# Side-chain changes in a minibinder against FAM72A

The surface of FAM72A covered by this 93-residue minibinder was a patch of β-strands, with aromatic and aliphatic side chains lying beside charged ones, bordered by loops and a short helix. All structures and outcomes described here are computed predictions, and none was measured in an experiment.

Target sequence: MSTNNCTFKDRCVSILCCKFCKQVLSSRGMKAVLLADTDIDLYSTDIPPTNTVDFIGRCYFTGIHKCKLKDIACLKCGNIVGYHVIVPCSSCLLSCNNGHFWMFHSQAVYGINRLDSTGVNFLLWGNLPETEECTDEEMLEISAEEYIR

Starting binder: PDEEDIRIIERLLEELREKAEDDEDPREAMEELVERLERLLEKGGYDLFIRAMILQLKSMIENPEEFEEMRPAIFRFMIDQISRALRRMEREQ

Modelled complex:
């Protein structure tokens, strides 16, 4: 697999939390900007959050890029927290952002930077194992309160 | 999880990878993949992963010409995501 530290390797890894109910949604967050309008801040992740969000509403298309999207809501409180790109448009796929297609609105979600194994440096995407640390059980153990310490 | 369905899904993913490299028609493999993912969904597991991939596959099956130029890239992305989901299911057992 071509996982040799891509363009985003120096970005911090964040725990993403619902602003409305504080539920931890994902432990693999990255701060990003919307491809269609770089003035809009988002968080993104590479794999779907497990057991913390679910799809809501119908699929819809963006007005500019014609990507097919579907909203996601926090399972604990029901608020819409972001969306998934069901089918990326050619412009988004070819422009090569960070390769993440699970998005969270900064108005509904906040991030807490994770620390690495030394406890004094931020965990970076270049040092993150691809899928081995983010199980449902590990997410539940990484509470926002414990991580802040 | 049904080990037979997982083996069939892994075979279909490799078939799709080969078809993307050889520019062959992937429709029949995609349709079978949808069927197997729907069976896996009925038995539990990575529910959101599976539903997202089913929606993507169905969209590509229904509108193949909209994705013709991007098909190899979308398939590589889709195969990677399904493979990640399968590896997580195996670790949880």
């Amino acid at each position: 697999m071509s996982t040799n530290n891509c363009t985003f390797k120096d970005r911090c890894v964040s725990i993403l939390c619902c602003k409305f109910c504080k539920q931890v949604l994902s432990s693999r967050g990255m701060k990003a900007v919307l491809l269609a309008d770089t003035d809009i801040d988002l968080y993104s992740t590479d794999i779907p959050p497990t057991n913390t969000v679910d799809f809501i509403g119908r699929c819809y298309f963006t007005g500019i890029h014609k990507c097919k999207l579907k909203d996601i809501a926090c399972l604990k409180c029901g608020n819409i927290v972001g969306y998934h790109v069901i089918v990326p448009c050619s412009s988004c796929l070819l422009s090569c952002n960070n390769g993440h297609f699970w998005m969270f609105h900064s108005q509904a979600v906040y991030g807490i930077n994770r620390l690495d194994s030394t406890g004094v440096n931020f965990l970076l995407w270049g040092n993150l194992p691809e899928t081995e640390e983010c199980t449902d059980e590990e997410m539940l153990e990484i509470s926002a309160e414990e991580y802040i310490r | 999880p049904d080990e037979e369905d997982i083996r069939i899904i892994e075979r279909l993913l490799e078939e799709l990878r080969e078809k993307a490299e050889d520019d062959e028609d992937p429709r029949e493999a995609m349709e079978e993949l949808v069927e197997r993912l729907e069976r896996l969904l009925e038995k539990g597991g990575y529910d959101l992963f599976i539903r997202a991939m089913i929606l993507q596959l169905k969209s590509m099956i229904e509108n193949p010409e909209e994705f013709e130029e991007m098909r190899p890239a979308i398939f590589r992305f889709m195969i990677d995501q399904i493979s990640r989901a399968l590896r997580r299911m195996e670790r949880e057992q």

The binder's helix 3 lay across the strands, against target F55, I86 and W102. The following loop and helix 4 reached target V87, L93 and F101. Each variant was made from the running best, initially this starting design.

1. The A73→Q variant, modelled with the target, was seemingly a far weaker binder. A73, on helix 4, had rested against target L93. Glutamine may have been too long or polar for that spot, but the variant could not be placed reliably, and the change was dropped.

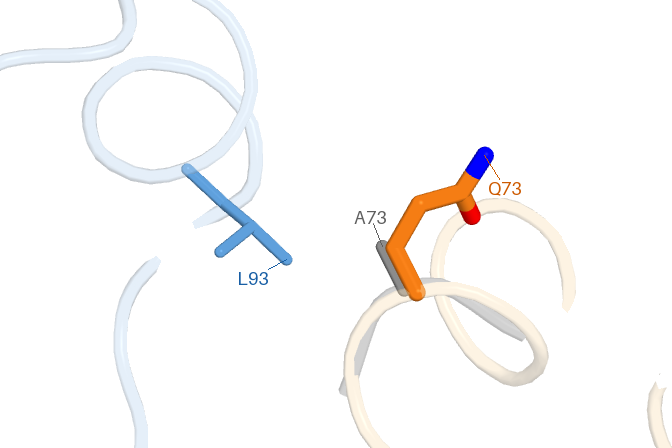
A73→Q laid onto the earlier pose near target L93, with the old side chain gray, the new one orange and the target blue. Each close-up shows one of several predicted models, with close polar atoms joined by dashes; the description keeps to bonds found in a majority of the models.

2. R51→H, L55→K and S59→D, all on helix 3, appeared to impair predicted binding severely. R51 had formed a salt bridge with target D54, L55 had touched target F55, K70 and I86, and S59 had hydrogen-bonded to target K68. No dependable pose emerged. A lysine beside target K70 was one plausible culprit, though the three were tested, and discarded, together.

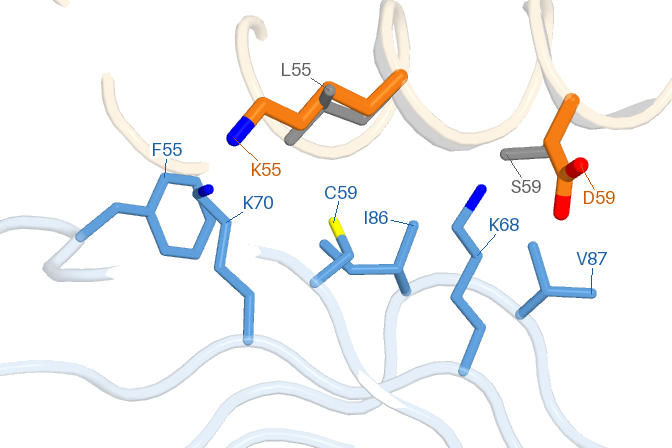
S59→D and L55→K on the earlier pose, with target F55, K68, K70 and I86.

3. With A52→I, Q56→V and F77→M, the variant was predicted to bind far less tightly and was set aside. A52 had fitted against target F55 and W102, Q56 had hydrogen-bonded to the target's I86 backbone, and F77 had met target F101. Valine's side chain cannot make that bond, and isoleucine may have crowded the rings, but the new geometry was uncertain.

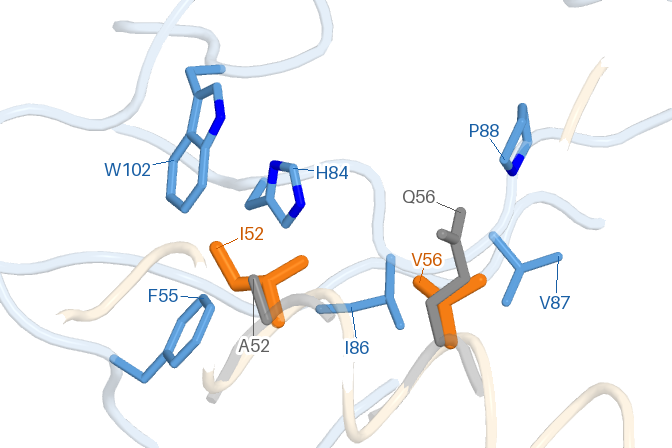
A52→I and Q56→V on the earlier pose, with target F55, I86 and W102.

4. The model suggested that L48→A, F49→I and L55→K greatly hindered recognition, so none was kept. On helix 3, L48 had nestled among target P48, V53, F55 and W102, while F49 covered target I47 and P48. Shrinking both while charging position 55 probably removed too much nonpolar surface, although there was no trustworthy pose to inspect.

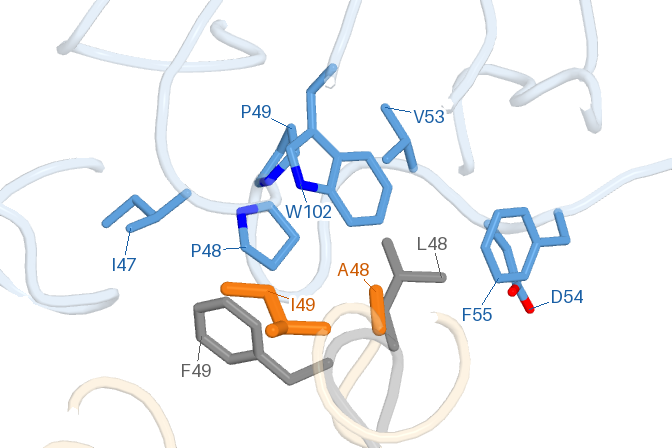
L48→A and F49→I on the earlier pose, with target I47, P48, F55 and W102.

5. Judged against the running best, the variant with A73→M, R88→T and R91→H had a far looser predicted hold. Along helix 4, A73 had touched target L93 and R88 target I47, while R91 only grazed the target's tail. The variant had no convincing placement and was dropped. Crowding at position 73 would also fit the glutamine result, but methionine was not tested alone.

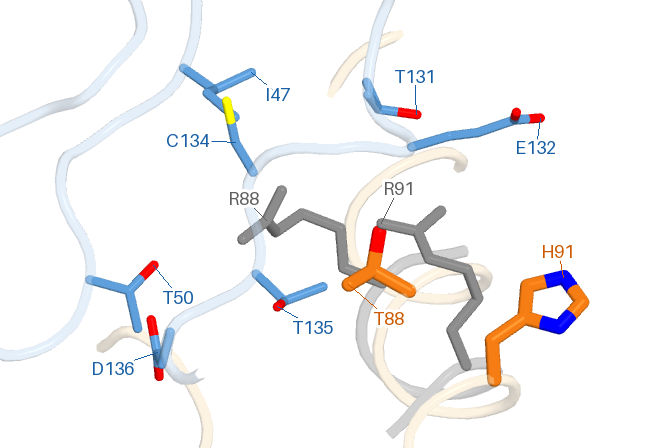
R88→T and R91→H on the earlier pose, with target I47, T131, E132 and T135.

6. Owing to Q81→K, the modelled complex weakened. The helix 4 glutamine had brushed target D46 and I47, whereas the lysine brushed target G99 and the binder shifted. Such marginal contacts did not explain the loss, and glutamine stayed.

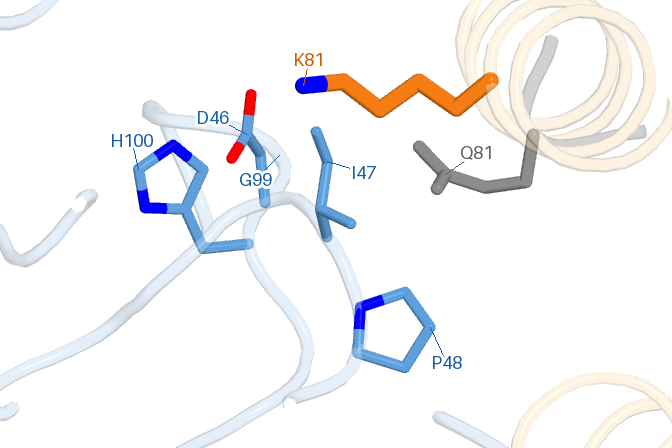
Q81→K with target D46, I47 and G99.

7. Modelled in complex, the R88→E variant seemed a weaker binder and was not kept. The helix 4 arginine had leaned on target I47, while glutamate left the pose unresolved. Its shorter side chain may have covered that isoleucine poorly, or its charge may have repelled the target's acidic tail.

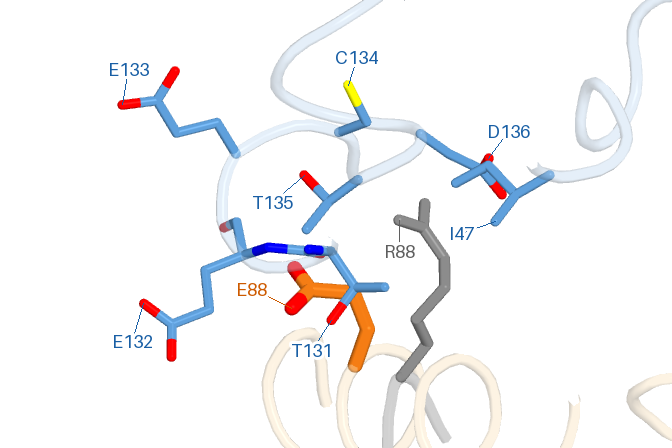
R88→E on the earlier pose, with target I47, E132, E133 and D136.

8. F49→Y, L55→K and R91→M appeared to impair computed binding greatly and were rejected. The first added a hydroxyl to the ring beside target I47 and P48, and the last altered a peripheral residue. With no reliable pose, the cause stayed open, but position 55 had again traded leucine's nonpolar packing for a charge.

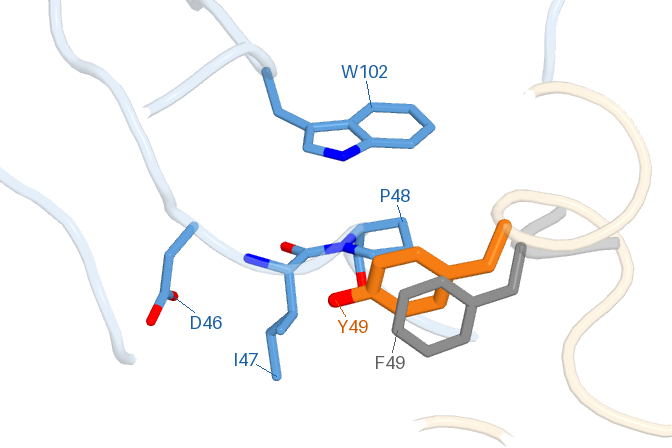
F49→Y on the earlier pose, with target I47 and P48.

9. The variant combining A52→F, L55→D and M70→T was expected to bind far less tightly. It put a large ring where alanine had met target F55 and W102, an acid where leucine had met target I86, and a shorter loop residue by target S90 and L93. Any of these could have contributed. It did not dock convincingly and was discarded.

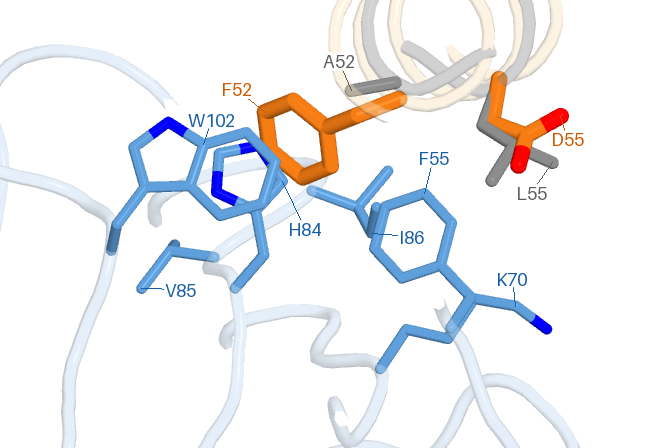
A52→F and L55→D on the earlier pose, with target F55, K70, I86 and W102.

10. The model suggested that Q56→E, F67→I and R88→F hardly affected recognition. In a shifted pose, E56 hydrogen-bonded to target H84 instead of the target's I86 backbone, and F88 touched target R28 as well as I47. In the binder's loop, position 67 lost target V87 and M70 lost target L93. Gains and losses may have cancelled, and the running best stood.

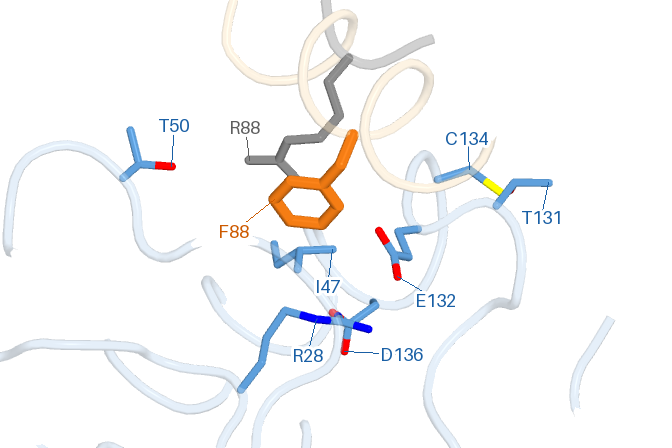
R88→F with target R28 and I47.

11. Against the running best, the F67→Y variant's predicted hold was neither appreciably firmer nor looser. Either ring at this loop position lay on target V87, so the hydroxyl apparently added little. Binder R51 also picked up target F55, but the change was not retained.

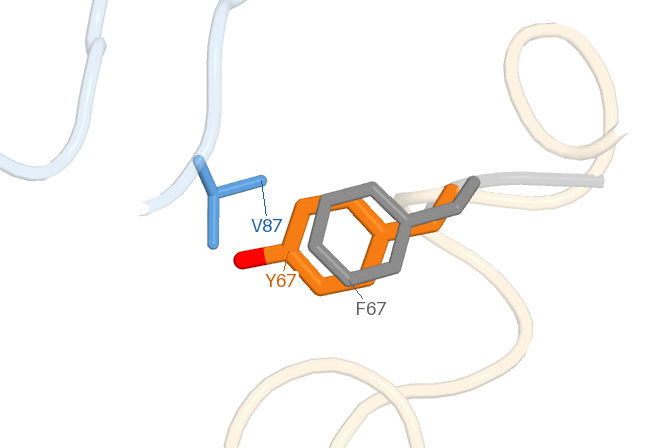
F67→Y with target V87.

12. With A52→R, the computed complex weakened sharply, and alanine stayed. Its methyl group had sat directly against target F55 and W102, whereas arginine yielded no credible pose. This single change suggested that helix 3 approached those rings too closely to accommodate a long, charged side chain.

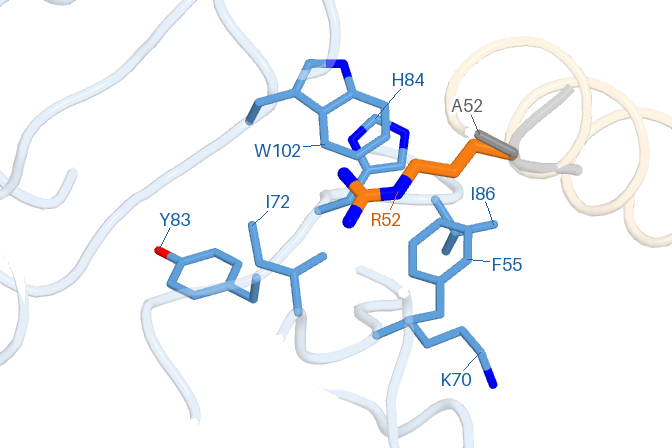
A52→R on the earlier pose, with target F55, H84, I86 and W102.

13. The F49→E variant, as modelled, was seemingly a far stronger binder and became the running best. Glutamate kept the contact with target P48 but gave up target I47. Binder L48 moved from target V53 to P49, R51 gained target F55, Q56 gained target V87, and M70 lost target L93. Removing the ring may have let helix 3 settle better, though these contacts hardly explained so large a gain.

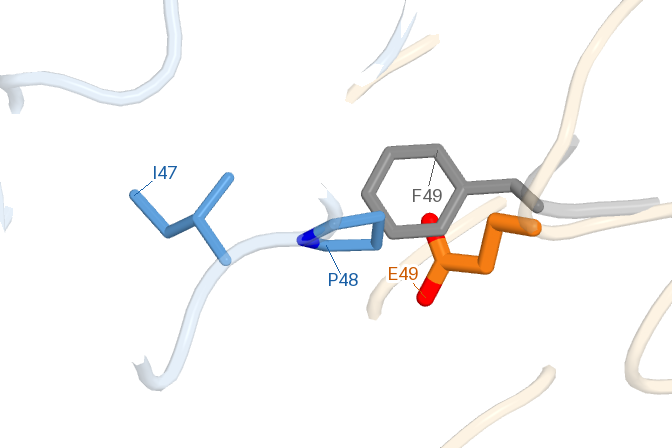
F49→E with target I47 and P48.

14. R51→K appeared to improve predicted binding and was carried forward. Lysine preserved both the salt bridge to target D54 and the contact with target F55. The difference lay nearby, where binder loop residue Y46 now touched target N51 and hydrogen-bonded to the target's V53 backbone. Perhaps the slimmer cation left room for that tyrosine.

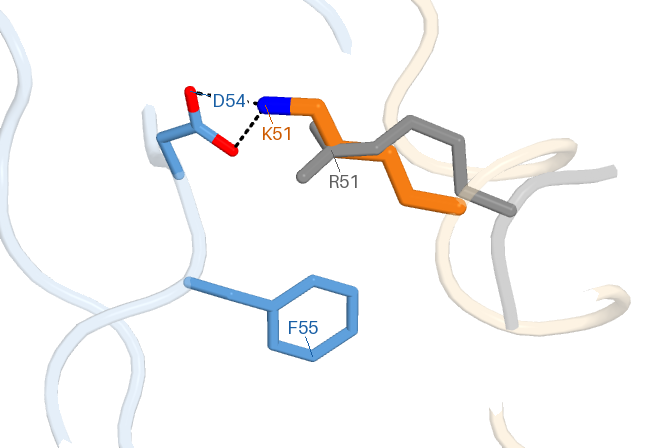
R51→K with target D54 and F55.

15. Taken together, A52→E, R84→L and R87→K gave a variant predicted to bind far less tightly, and were dropped. Neither helix 4 arginine had a stable target contact in the running best, whereas A52 faced target F55 and W102. Burying a carboxylate there was the likeliest problem, although that change was not isolated and the pose was uncertain.

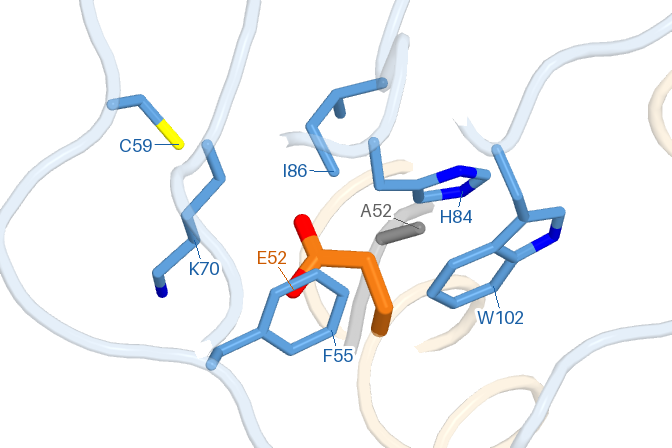
A52→E with target F55, I86 and W102.

16. The model suggested that Q56→L hindered recognition. Leucine touched target V87 but could not replace glutamine's hydrogen bond to the target's I86 backbone. Binder A52 also lost its packing with target W102, as did S59 with target K68. The bond probably helped seat helix 3, and glutamine was retained.

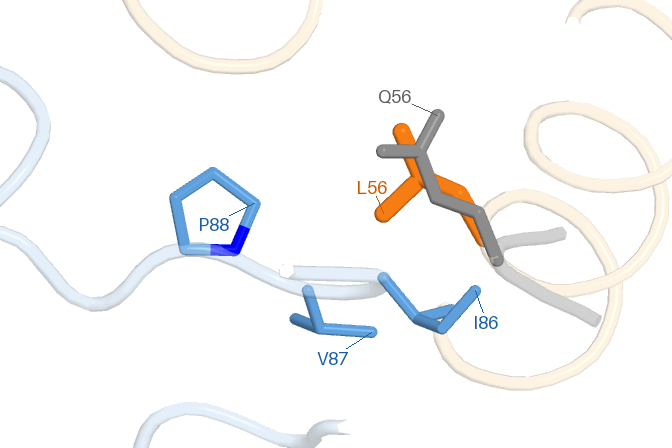
Q56→L with target I86, V87 and P88.

17. Compared with the running best, the variant with L48→I, F67→Y and M70→Y had a firmer predicted hold, and all three were kept. I48 exchanged target P49 for V53, and Y67 stayed on target V87. Where methionine had touched only target S90, Y70 covered target C89, S90 and L93 and hydrogen-bonded to the target's P88 backbone. That offered a plausible explanation, especially as F67→Y had been neutral earlier, but the shares could not be separated.

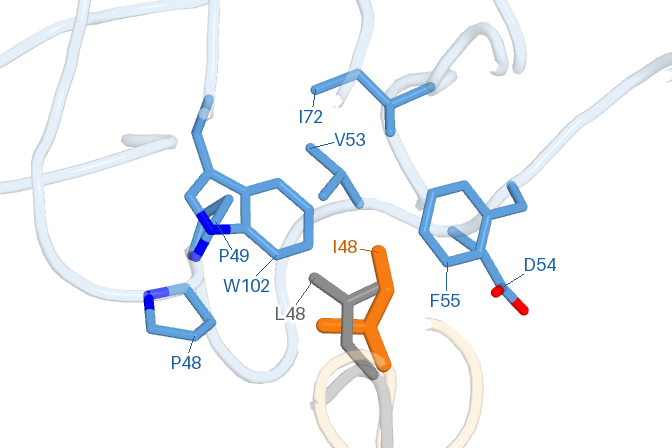
L48→I with target P49, V53, D54, F55 and W102.

18. After L55→I, the modelled complex stayed about as stable as before. Both isomers touched target F55, K70 and I86, suggesting that nonpolar bulk mattered more than branching. Binder E66 gained a salt bridge to target K68, while Y46 lost a hydrogen bond to the target's N51 backbone, and binder Q56 and S59 lost some packing. Leucine stayed.

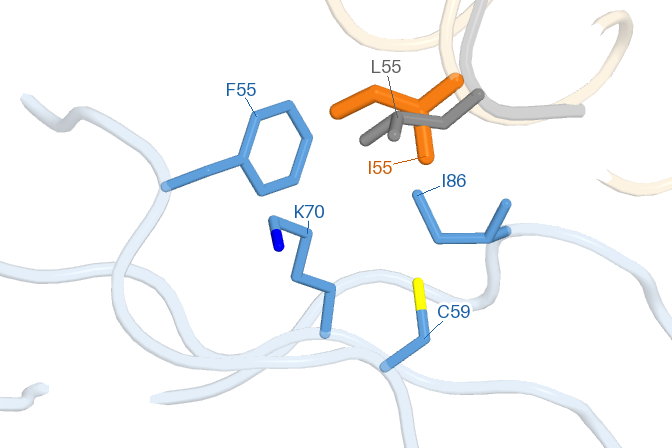
L55→I with target F55, K70 and I86.

The best design overall was variant 17, predicted to bind far better than the start. It carried L48→I, F49→E, R51→K, F67→Y and M70→Y.

Final binder: PDEEDIRIIERLLEELREKAEDDEDPREAMEELVERLERLLEKGGYDIEIKAMILQLKSMIENPEEYEEYRPAIFRFMIDQISRALRRMEREQ

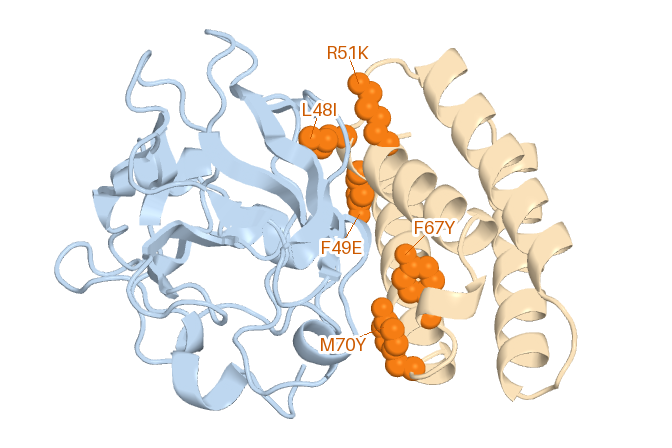
The final complex, with the target pale blue, the binder pale orange and side chains that differ from the start as orange spheres.

For this target, the predictions favored a helix with a closely fitted nonpolar face: aliphatic side chains at binder positions 48 and 55 and alanine at 52, together covering target F55, I86 and W102. Around it they favored polar anchors, with K51 pairing with target D54, Q56 bonding to the target's I86 backbone and S59 to target K68. Glutamate was much preferred to phenylalanine at binder position 49. In the flanking loops, binder Y46 and Y70 combined packing with hydrogen bonds to the target's backbone, and either aromatic ring tried at 67 suited target V87. Binder I74 and F77 added nonpolar cover over target P88 and L93.

The predictions disfavored arginine at binder position 52, leucine at 56, glutamine at 73, lysine at 81 and glutamate at 88. Charge at 55 and other large side chains at 52 or 73 also looked best avoided, though that evidence came only from combined changes.